# A Minibinder for a SET Domain Methyltransferase

The target is a SET domain-containing protein-lysine N-methyltransferase from Saprospirales.

Target sequence: MSLQQAPIFVAYSEVHGKGVFAGRDIEVGEVIEVCPIILFPKDQLADVRKTVLDDYYFDWGEHGEWFAFCMGYGSFYNHSYEPNAEYGMDFDAQTIDFYCIKPIAAGDEILINYNGEADNKEIVWFMK

Starting binder sequence: QNIDFAALNEEEQVALIRELNRIGIRYAKTKREFYELMLEFGRALKNGEDARPIYDQILELIQ

In silico complex, binder last:
């Protein structure tokens, strides 16, 4: 099931080029967008990197064998070291899901950190 | 695991929400229900309400 619970829109960003902005206040824990992907294998990466699309793919998985173009607005979220949103990969549904980690006021830009890190092991240990 | 939700500061609340989303996006049985519970969980943590029942429901979806 593809969920987009908050209105969002694309506009020019002070951070970089185009960005994605909140159409209403978005709360911590709220899903922002569930984006289907177009998956491609590593052996097509060299061709992709010759095009403007070099700026828009995500690594898909941990082994460098697959990459993804994120549909919806998924390739327009800009990066920040102080993000208000984060994303995760649903390998079964083949989606990238964006969710809120700091309150986002209506009209504010939604920003992610590309450094999604495996160092969240402390929370996993804490939960178990 | 016995998390004292009332003792979590804002940064710890966010860290827990991030981890649950990371796991739930990957493993939750029913994503619509998972995201509804995550919104309610975030609100309960923020408002100092009893988050334990919501947390338990989230864990059942994730297994």
């Amino acid at each position: 099931m593809s969920l987009q619970q908050a209105p969002i829109f694309v506009a020019y960003s002070e951070v970089h080029g185009k960005g994605v902005f909140a159409g209403r206040d978005i709360e911590v824990g709220e899903v922002i967008e569930v984006c289907p992907i177009i998956l491609f294998p590593k052996d097509q990466l060299a061709d992709v990197r010759k095009t403007v699309l070099d700026d828009y793919y995500f690594d898909w998985g941990e082994h460098g064998e697959w990459f993804a173009f994120c549909m919806g607005y998924g390739s327009f979220y800009n990066h920040s070291y102080e993000p208000n949103a984060e994303y995760g990969m649903d390998f079964d549904a083949q989606t990238i899901d964006f969710y809120c980690i700091k309150p986002i006021a209506a009209g504010d830009e939604i920003l992610i950190n590309y450094n999604g890190e495996a160092d969240n092991k402390e929370i996993v240990w804490f939960m178990k | 695991q016995n998390i004292d939700f009332a003792a979590l500061n804002e940064e710890e609340q966010v860290a827990l929400i991030r981890e649950l989303n990371r796991i739930g996006i990957r493993y939750a049985k029913t994503k619509r229900e998972f995201y509804e519970l995550m919104l309610e969980f975030g609100r309960a943590l923020k408002n100092g309400e009893d988050a334990r029942p919501i947390y338990d429901q989230i864990l059942e979806l994730i297994q």

All structures and binding outcomes described here are computational predictions, not measurements.

## The target's Val28 loop and the binder's periphery

The first candidate is Ile23→Leu/Gly42→Ser. In the starting binder, Ile23 of helix 1 rests against target Met127, and Gly42 of helix 2 only grazes target Val28. Together the substitutions are predicted to improve binding greatly, and this candidate becomes the working design. Leu23 makes no lasting contact, whereas Ser42 forms a hydrogen bond to the backbone of target Val28. Serine may suit this spot because it offers a hydroxyl with little bulk, although neither substitution is tested alone and the credit cannot be divided.

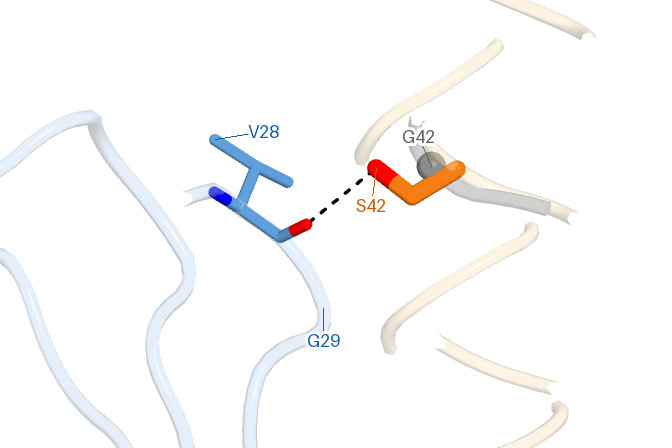
Gly42→Ser beside target Val28 and Gly29, with the old side chain in gray, the new one in orange and target residues in blue. Each close-up shows one of several predicted models, with close polar atoms joined by dashes; the discussion ignores those that don't recur across predictions.

Leu39→Gly removes a helix 2 side chain that lies against target Glu27 and Glu30. The change is predicted to be damaging, and the working design keeps its leucine. Gly39 has no stable contact with the target. Leucine probably covers the nonpolar stems of the glutamates, and glycine may also loosen the helix.

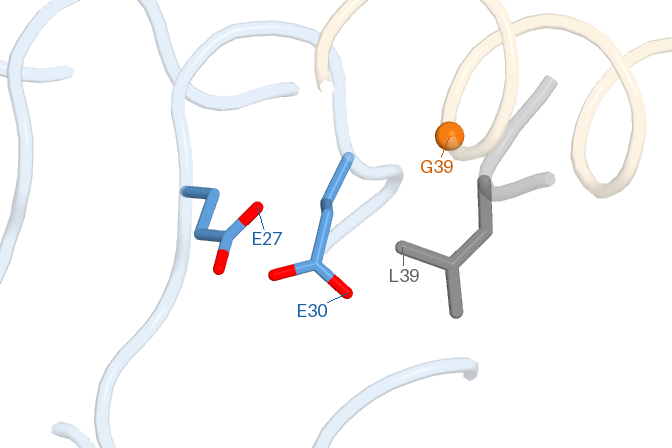
Leu39→Gly with target Glu27 and Glu30.

Leu16→Ile alters a helix 1 residue that has no regular partner on the target. It is predicted to be tolerated, with no clear gain, and is not carried forward. Ile16 also stays out of contact, which is presumably why the exchange of isomers matters so little.

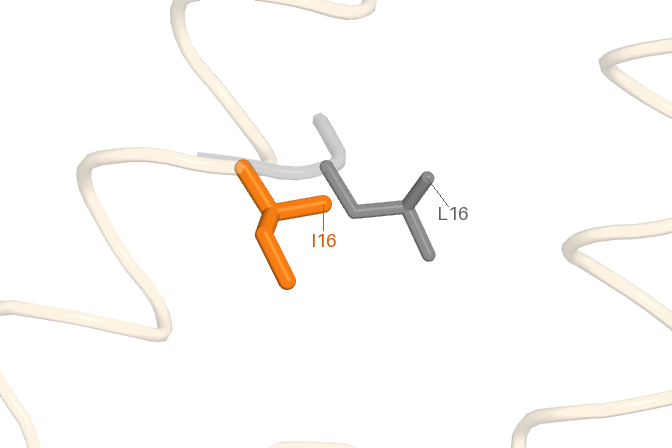
Leu16→Ile, with no target residue near enough to be drawn.

## On and around the target's strands

In Arg26→Leu/Tyr35→Arg, both contacting helices change. Binder Arg26 lies against target Phe91, while binder Tyr35 touches target Val31 and Asp97 and forms a hydrogen bond to the latter. The pair is predicted to impair binding severely and is discarded. The binder can no longer be placed reliably, so its new contacts are unknown. Losing either set of interactions could account for the result.

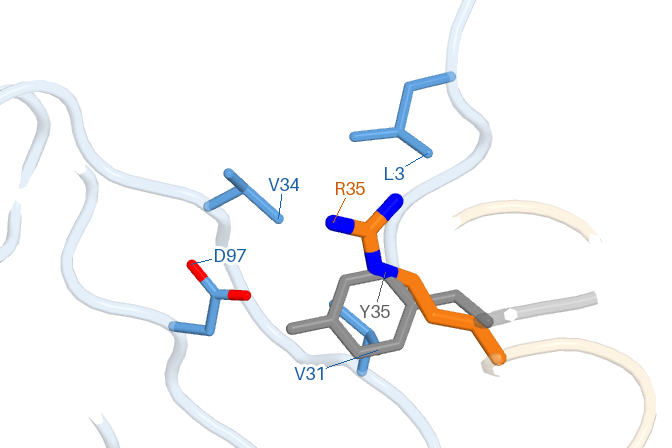
Tyr35→Arg among target Leu3, Val31, Val34 and Asp97.

The next candidate is Ile25→Tyr/Arg32→His. Binder Ile25 sits on a strand surface formed by target Gly88, Met89, Asp90, Asp97 and Tyr99, and binder Arg32 touches target Ser2. This combination is predicted to be highly damaging, and the working design stands. No dependable model of the complex emerges. A tyrosine ring may be too large for the place isoleucine occupies, but an effect of His32 cannot be excluded.

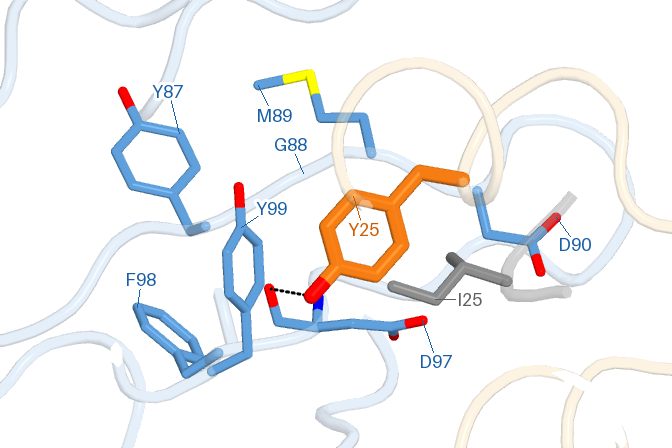
Ile25→Tyr with target Tyr87, Gly88, Met89, Asp90, Asp97, Phe98 and Tyr99.

Arg52→Gln removes a charge from helix 3, at a position with no persistent target contact. Predicted binding is essentially unchanged, and arginine stays. Glutamine does not engage the target either, suggesting that this charge contributes little to recognition.

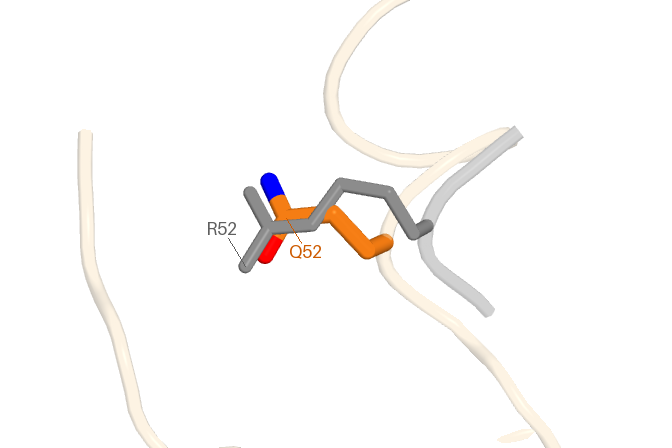
Arg52→Gln, with no target residue close enough to show.

Asn21→Leu replaces a polar helix 1 residue that leans on target Tyr99. The substitution is predicted to be advantageous and joins Leu23 and Ser42 in the working design. Leu21 keeps the contact with target Tyr99 and also reaches target Gly29. Leucine resembles asparagine in shape but has no amide to strip of water, so it probably fits more favorably between the aromatic ring and the loop. Its greater preference for helices may help too.

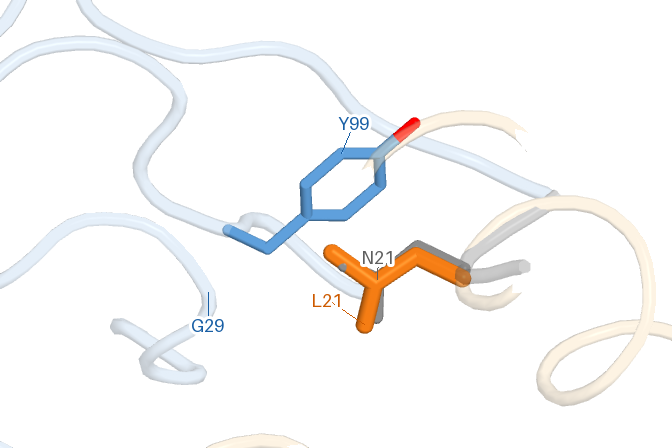
Asn21→Leu with target Gly29 and Tyr99.

## The contact face of helix 2

Ser42→Asp changes the binder residue that hydrogen-bonds to the backbone of target Val28. Binding is predicted to be greatly impaired, so serine is retained. The candidate has no trustworthy bound arrangement to inspect. A plausible explanation is that a charged aspartate cannot donate a hydrogen bond as serine can, and brings both extra bulk and negative charge near target Glu27.

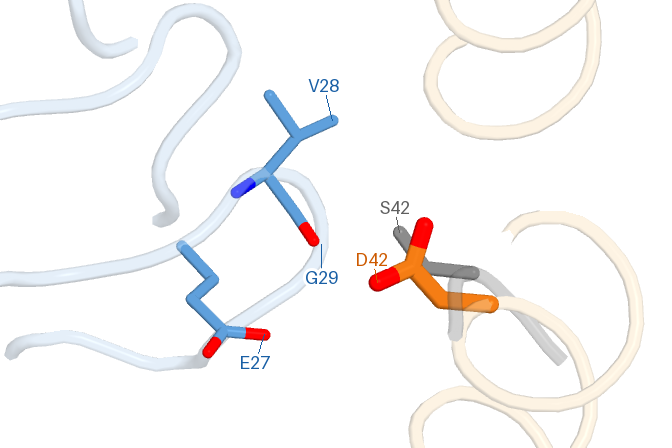
Ser42→Asp beside target Glu27, Val28 and Gly29.

With Met38→Tyr, an aromatic ring replaces a binder side chain that just brushes target Gly29. This is predicted to be very damaging and is not adopted. The binder's position becomes uncertain, and the faint original contact does not explain so large a loss. Perhaps flexible methionine fits a space that cannot accept a rigid ring.

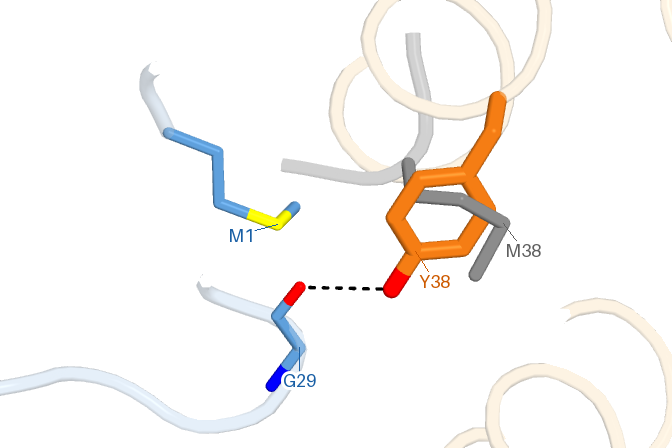
Met38→Tyr near target Met1 and Gly29.

Tyr35→Asn/Leu39→Lys alters successive turns of helix 2, where Tyr35 meets target Val31 and Asp97 and Leu39 meets target Glu27 and Glu30. The candidate is predicted to impair binding and is set aside.

The binder shifts on the target. Asn35 still touches target Val31 but loses Asp97, hydrogen bond included. Lys39 forms a salt bridge with target Glu30, yet also approaches the positive charge of target Arg24. Elsewhere, binder Lys31 gains contact with target Val34, and binder Lys46 replaces Arg43 as the salt-bridge partner of target Glu27. The new charge pairs apparently do not repay what is lost, though the cost cannot be assigned to one substitution.

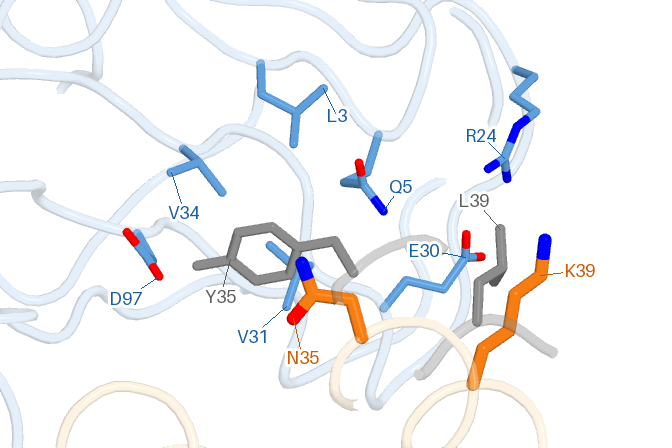
Tyr35→Asn/Leu39→Lys with target Leu3, Gln5, Arg24, Glu30, Val31, Val34 and Asp97.

## The contact face of helix 1

In Ile17→Val/Arg26→Tyr, the original binder residues touch target Val28 and Phe91, respectively. The pair is predicted to be strongly damaging, and neither change is kept. The binder settles in a different position, with Val17 against target Val52 and Leu53 and Tyr26 lacking a consistent partner. The move suggests that one or both original residues help hold helix 1 at its site.

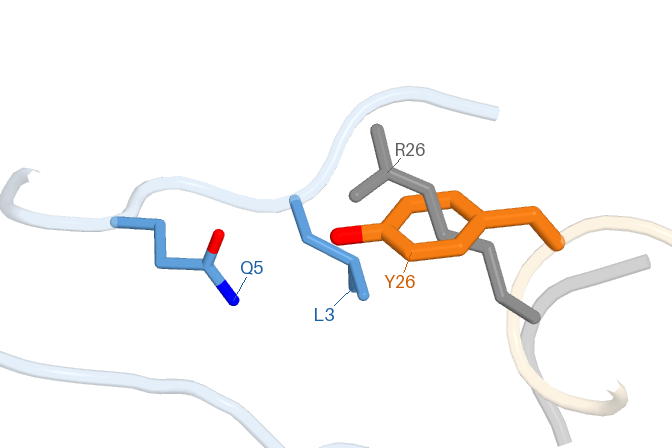
Arg26→Tyr with target Leu3 and Gln5, the old binder superimposed on the new pose.

Arg26→Phe changes only the binder residue lying against target Phe91. It is predicted to impair binding greatly, and arginine remains. Phe26 still touches target Phe91, while binder Leu21 loses its contact with target Gly29. These small differences do not fully explain the outcome. Since this substitution stands alone, it does suggest that arginine's length, flexibility or charge supplies something a neutral ring cannot, possibly a cation–π attraction to the target's phenylalanine.

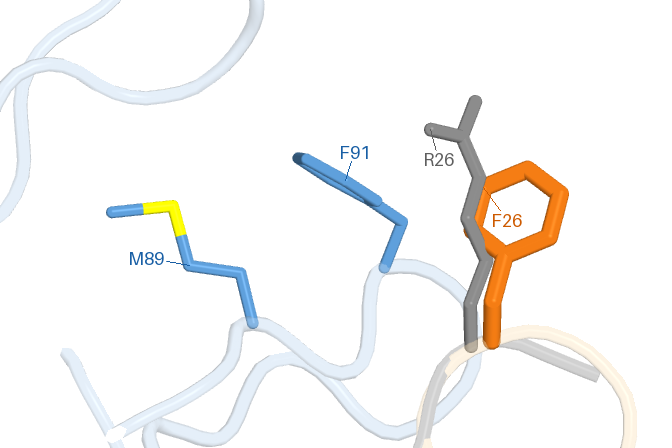
Arg26→Phe beside target Met89 and Phe91.

Leu21→Arg/Arg43→Lys involves the binder leucine that touches target Gly29 and Tyr99, and the helix 2 arginine that forms a salt bridge with target Glu27. A large impairment of binding is predicted, leaving the working design as it is. No convincing placement of the binder is found. Lysine conserves the charge at position 43, so the likelier cause is a long, charged residue where leucine fits well, but the two effects are not separated.

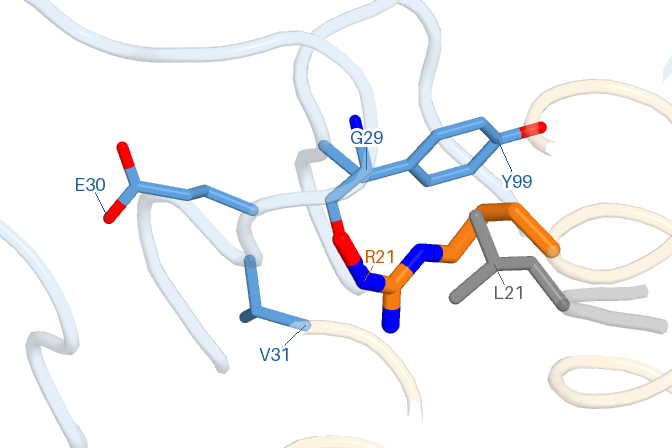
Leu21→Arg among target Gly29, Glu30, Val31 and Tyr99.

## The target's N-terminus and flanking loops

Glu36→Ile makes a helix 2 position hydrophobic where the glutamate has no sustained target contact. The substitution is predicted to be tolerated but brings no clear benefit, and is not retained. Ile36 does reach target Leu3. A contact so near the end of the target chain may be too exposed or mobile to add much.

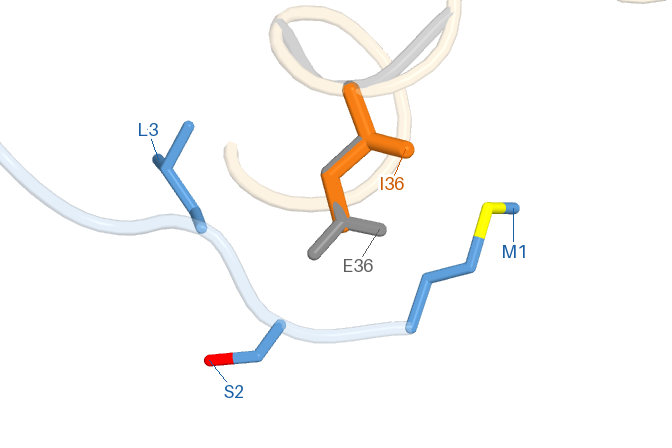
Glu36→Ile near target Met1, Ser2 and Leu3.

Leu39→Phe enlarges the binder side chain that rests on target Glu27 and Glu30. Because it is predicted to be damaging, leucine stays. Phe39 contacts only target Glu30, and binder Arg43 loses its salt bridge with target Glu27. Taken with the glycine and lysine candidates, this suggests that the site prefers a medium-sized aliphatic residue that leaves the neighboring charge pair intact.

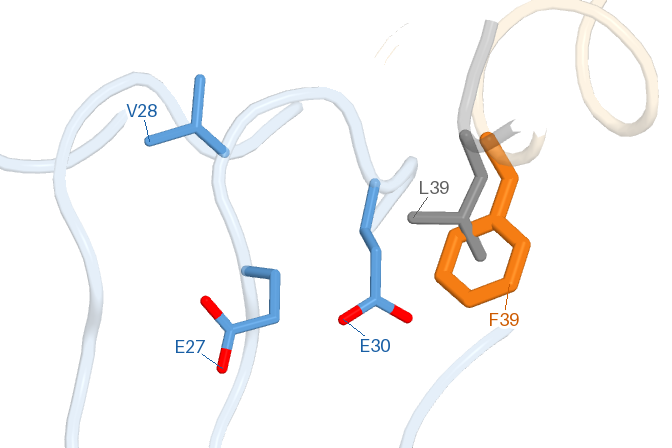
Leu39→Phe with target Glu27, Val28 and Glu30.

Arg26→His/Glu36→Arg changes the binder's partner for target Phe91 along with the glutamate that has no regular contact. The combination is predicted to be severely damaging and is dropped. His26 touches target Phe91 and adds a hydrogen bond to the backbone of target Met89, while Arg36 finds no lasting partner. The contacts alone do not account for the loss. Removal of Arg26 is the likely cause, given the result with phenylalanine, although the charge reversal at position 36 may contribute.

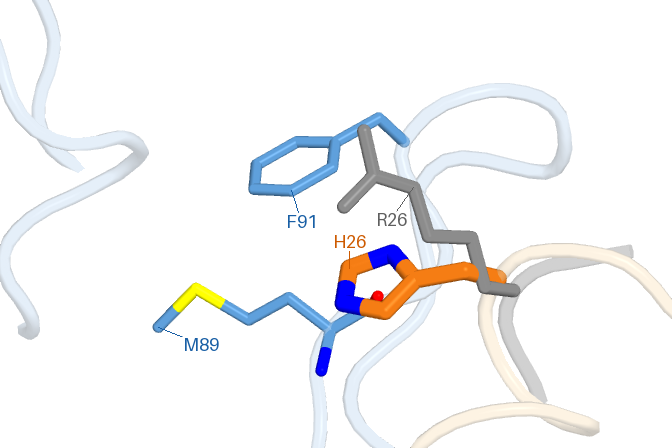
Arg26→His beside target Met89 and Phe91.

Arg18→Val shortens a helix 1 residue that lies against target Glu86 and Ile101 and forms salt bridges with target Glu86 and Asp119. The substitution is predicted to impair binding sharply and is not kept. The modelled complex is too uncertain to reveal new contacts. Valine has neither the reach nor the charge to pair with those carboxylates, which probably explains the loss.

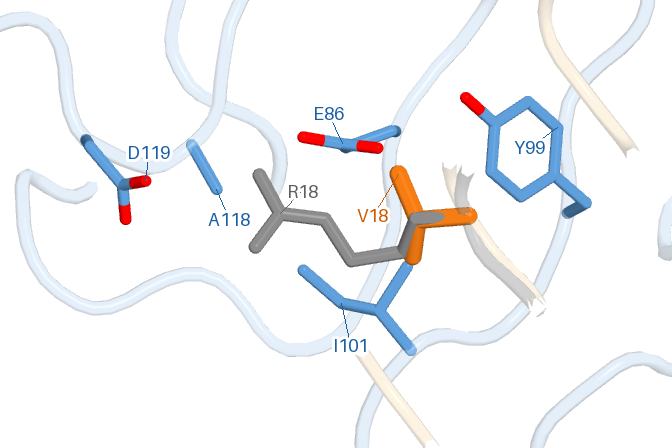
Arg18→Val with target Glu86, Tyr99, Ile101, Ala118 and Asp119, the variant superimposed on the earlier design's pose.

Glu36→Gln neutralizes the helix 2 glutamate, which has no steady hold on the target. The change is predicted to be neutral, and the working design keeps glutamate. Gln36 likewise remains unengaged. As with isoleucine here, the negative charge appears dispensable.

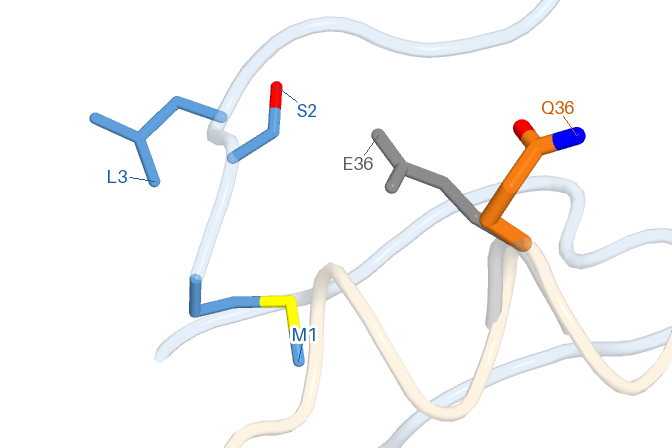
Glu36→Gln near target Met1, Ser2 and Leu3.

## The interface as a whole

The best design carries Asn21→Leu/Ile23→Leu/Gly42→Ser. Its interface is modelled with confidence, and its predicted binding is far better than that of the starting binder.

Final binder sequence: QNIDFAALNEEEQVALIRELLRLGIRYAKTKREFYELMLEFSRALKNGEDARPIYDQILELIQ

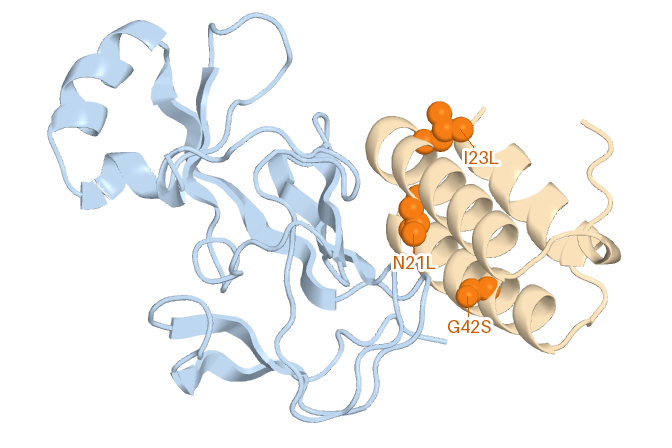
The final complex, with the target in pale blue, the binder in pale orange and the side chains that differ from the start as orange spheres.

On helix 1, the predictions favor aliphatic side chains bordered by arginines. Ile17 meets target Val28, Leu21 spans target Gly29 and Tyr99, and Ile25 sits on the target's strands. Arg18 pairs with target Glu86 and Asp119, Arg22 also pairs with target Glu86, and Arg26 lies against target Phe91. Single substitutions support Arg18, Leu21 and Arg26 directly, whereas Ile17 and Ile25 change only in pairs and Arg22 is untested.

On helix 2, they favor Tyr35 for packing and hydrogen bonding at target Val31 and Asp97, a medium-sized hydrophobe at position 39, and a small hydrogen-bonding residue at position 42, though serine's benefit is seen only alongside Leu23. Binder Lys31 and Arg43 supply positive charges for target Asp90 and Glu27, respectively. Binder positions 16, 36 and 52 accept the single substitutions tried, without clear gain.

The predictions disfavor valine at binder position 18, an aromatic ring at 26, 38 or 39 and probably 25, glycine at 39, negative charge at 42 and probably positive charge at 21. An added contact is not enough by itself: the favored substitutions make modest changes in size and preserve the central packing and charge pairs around them.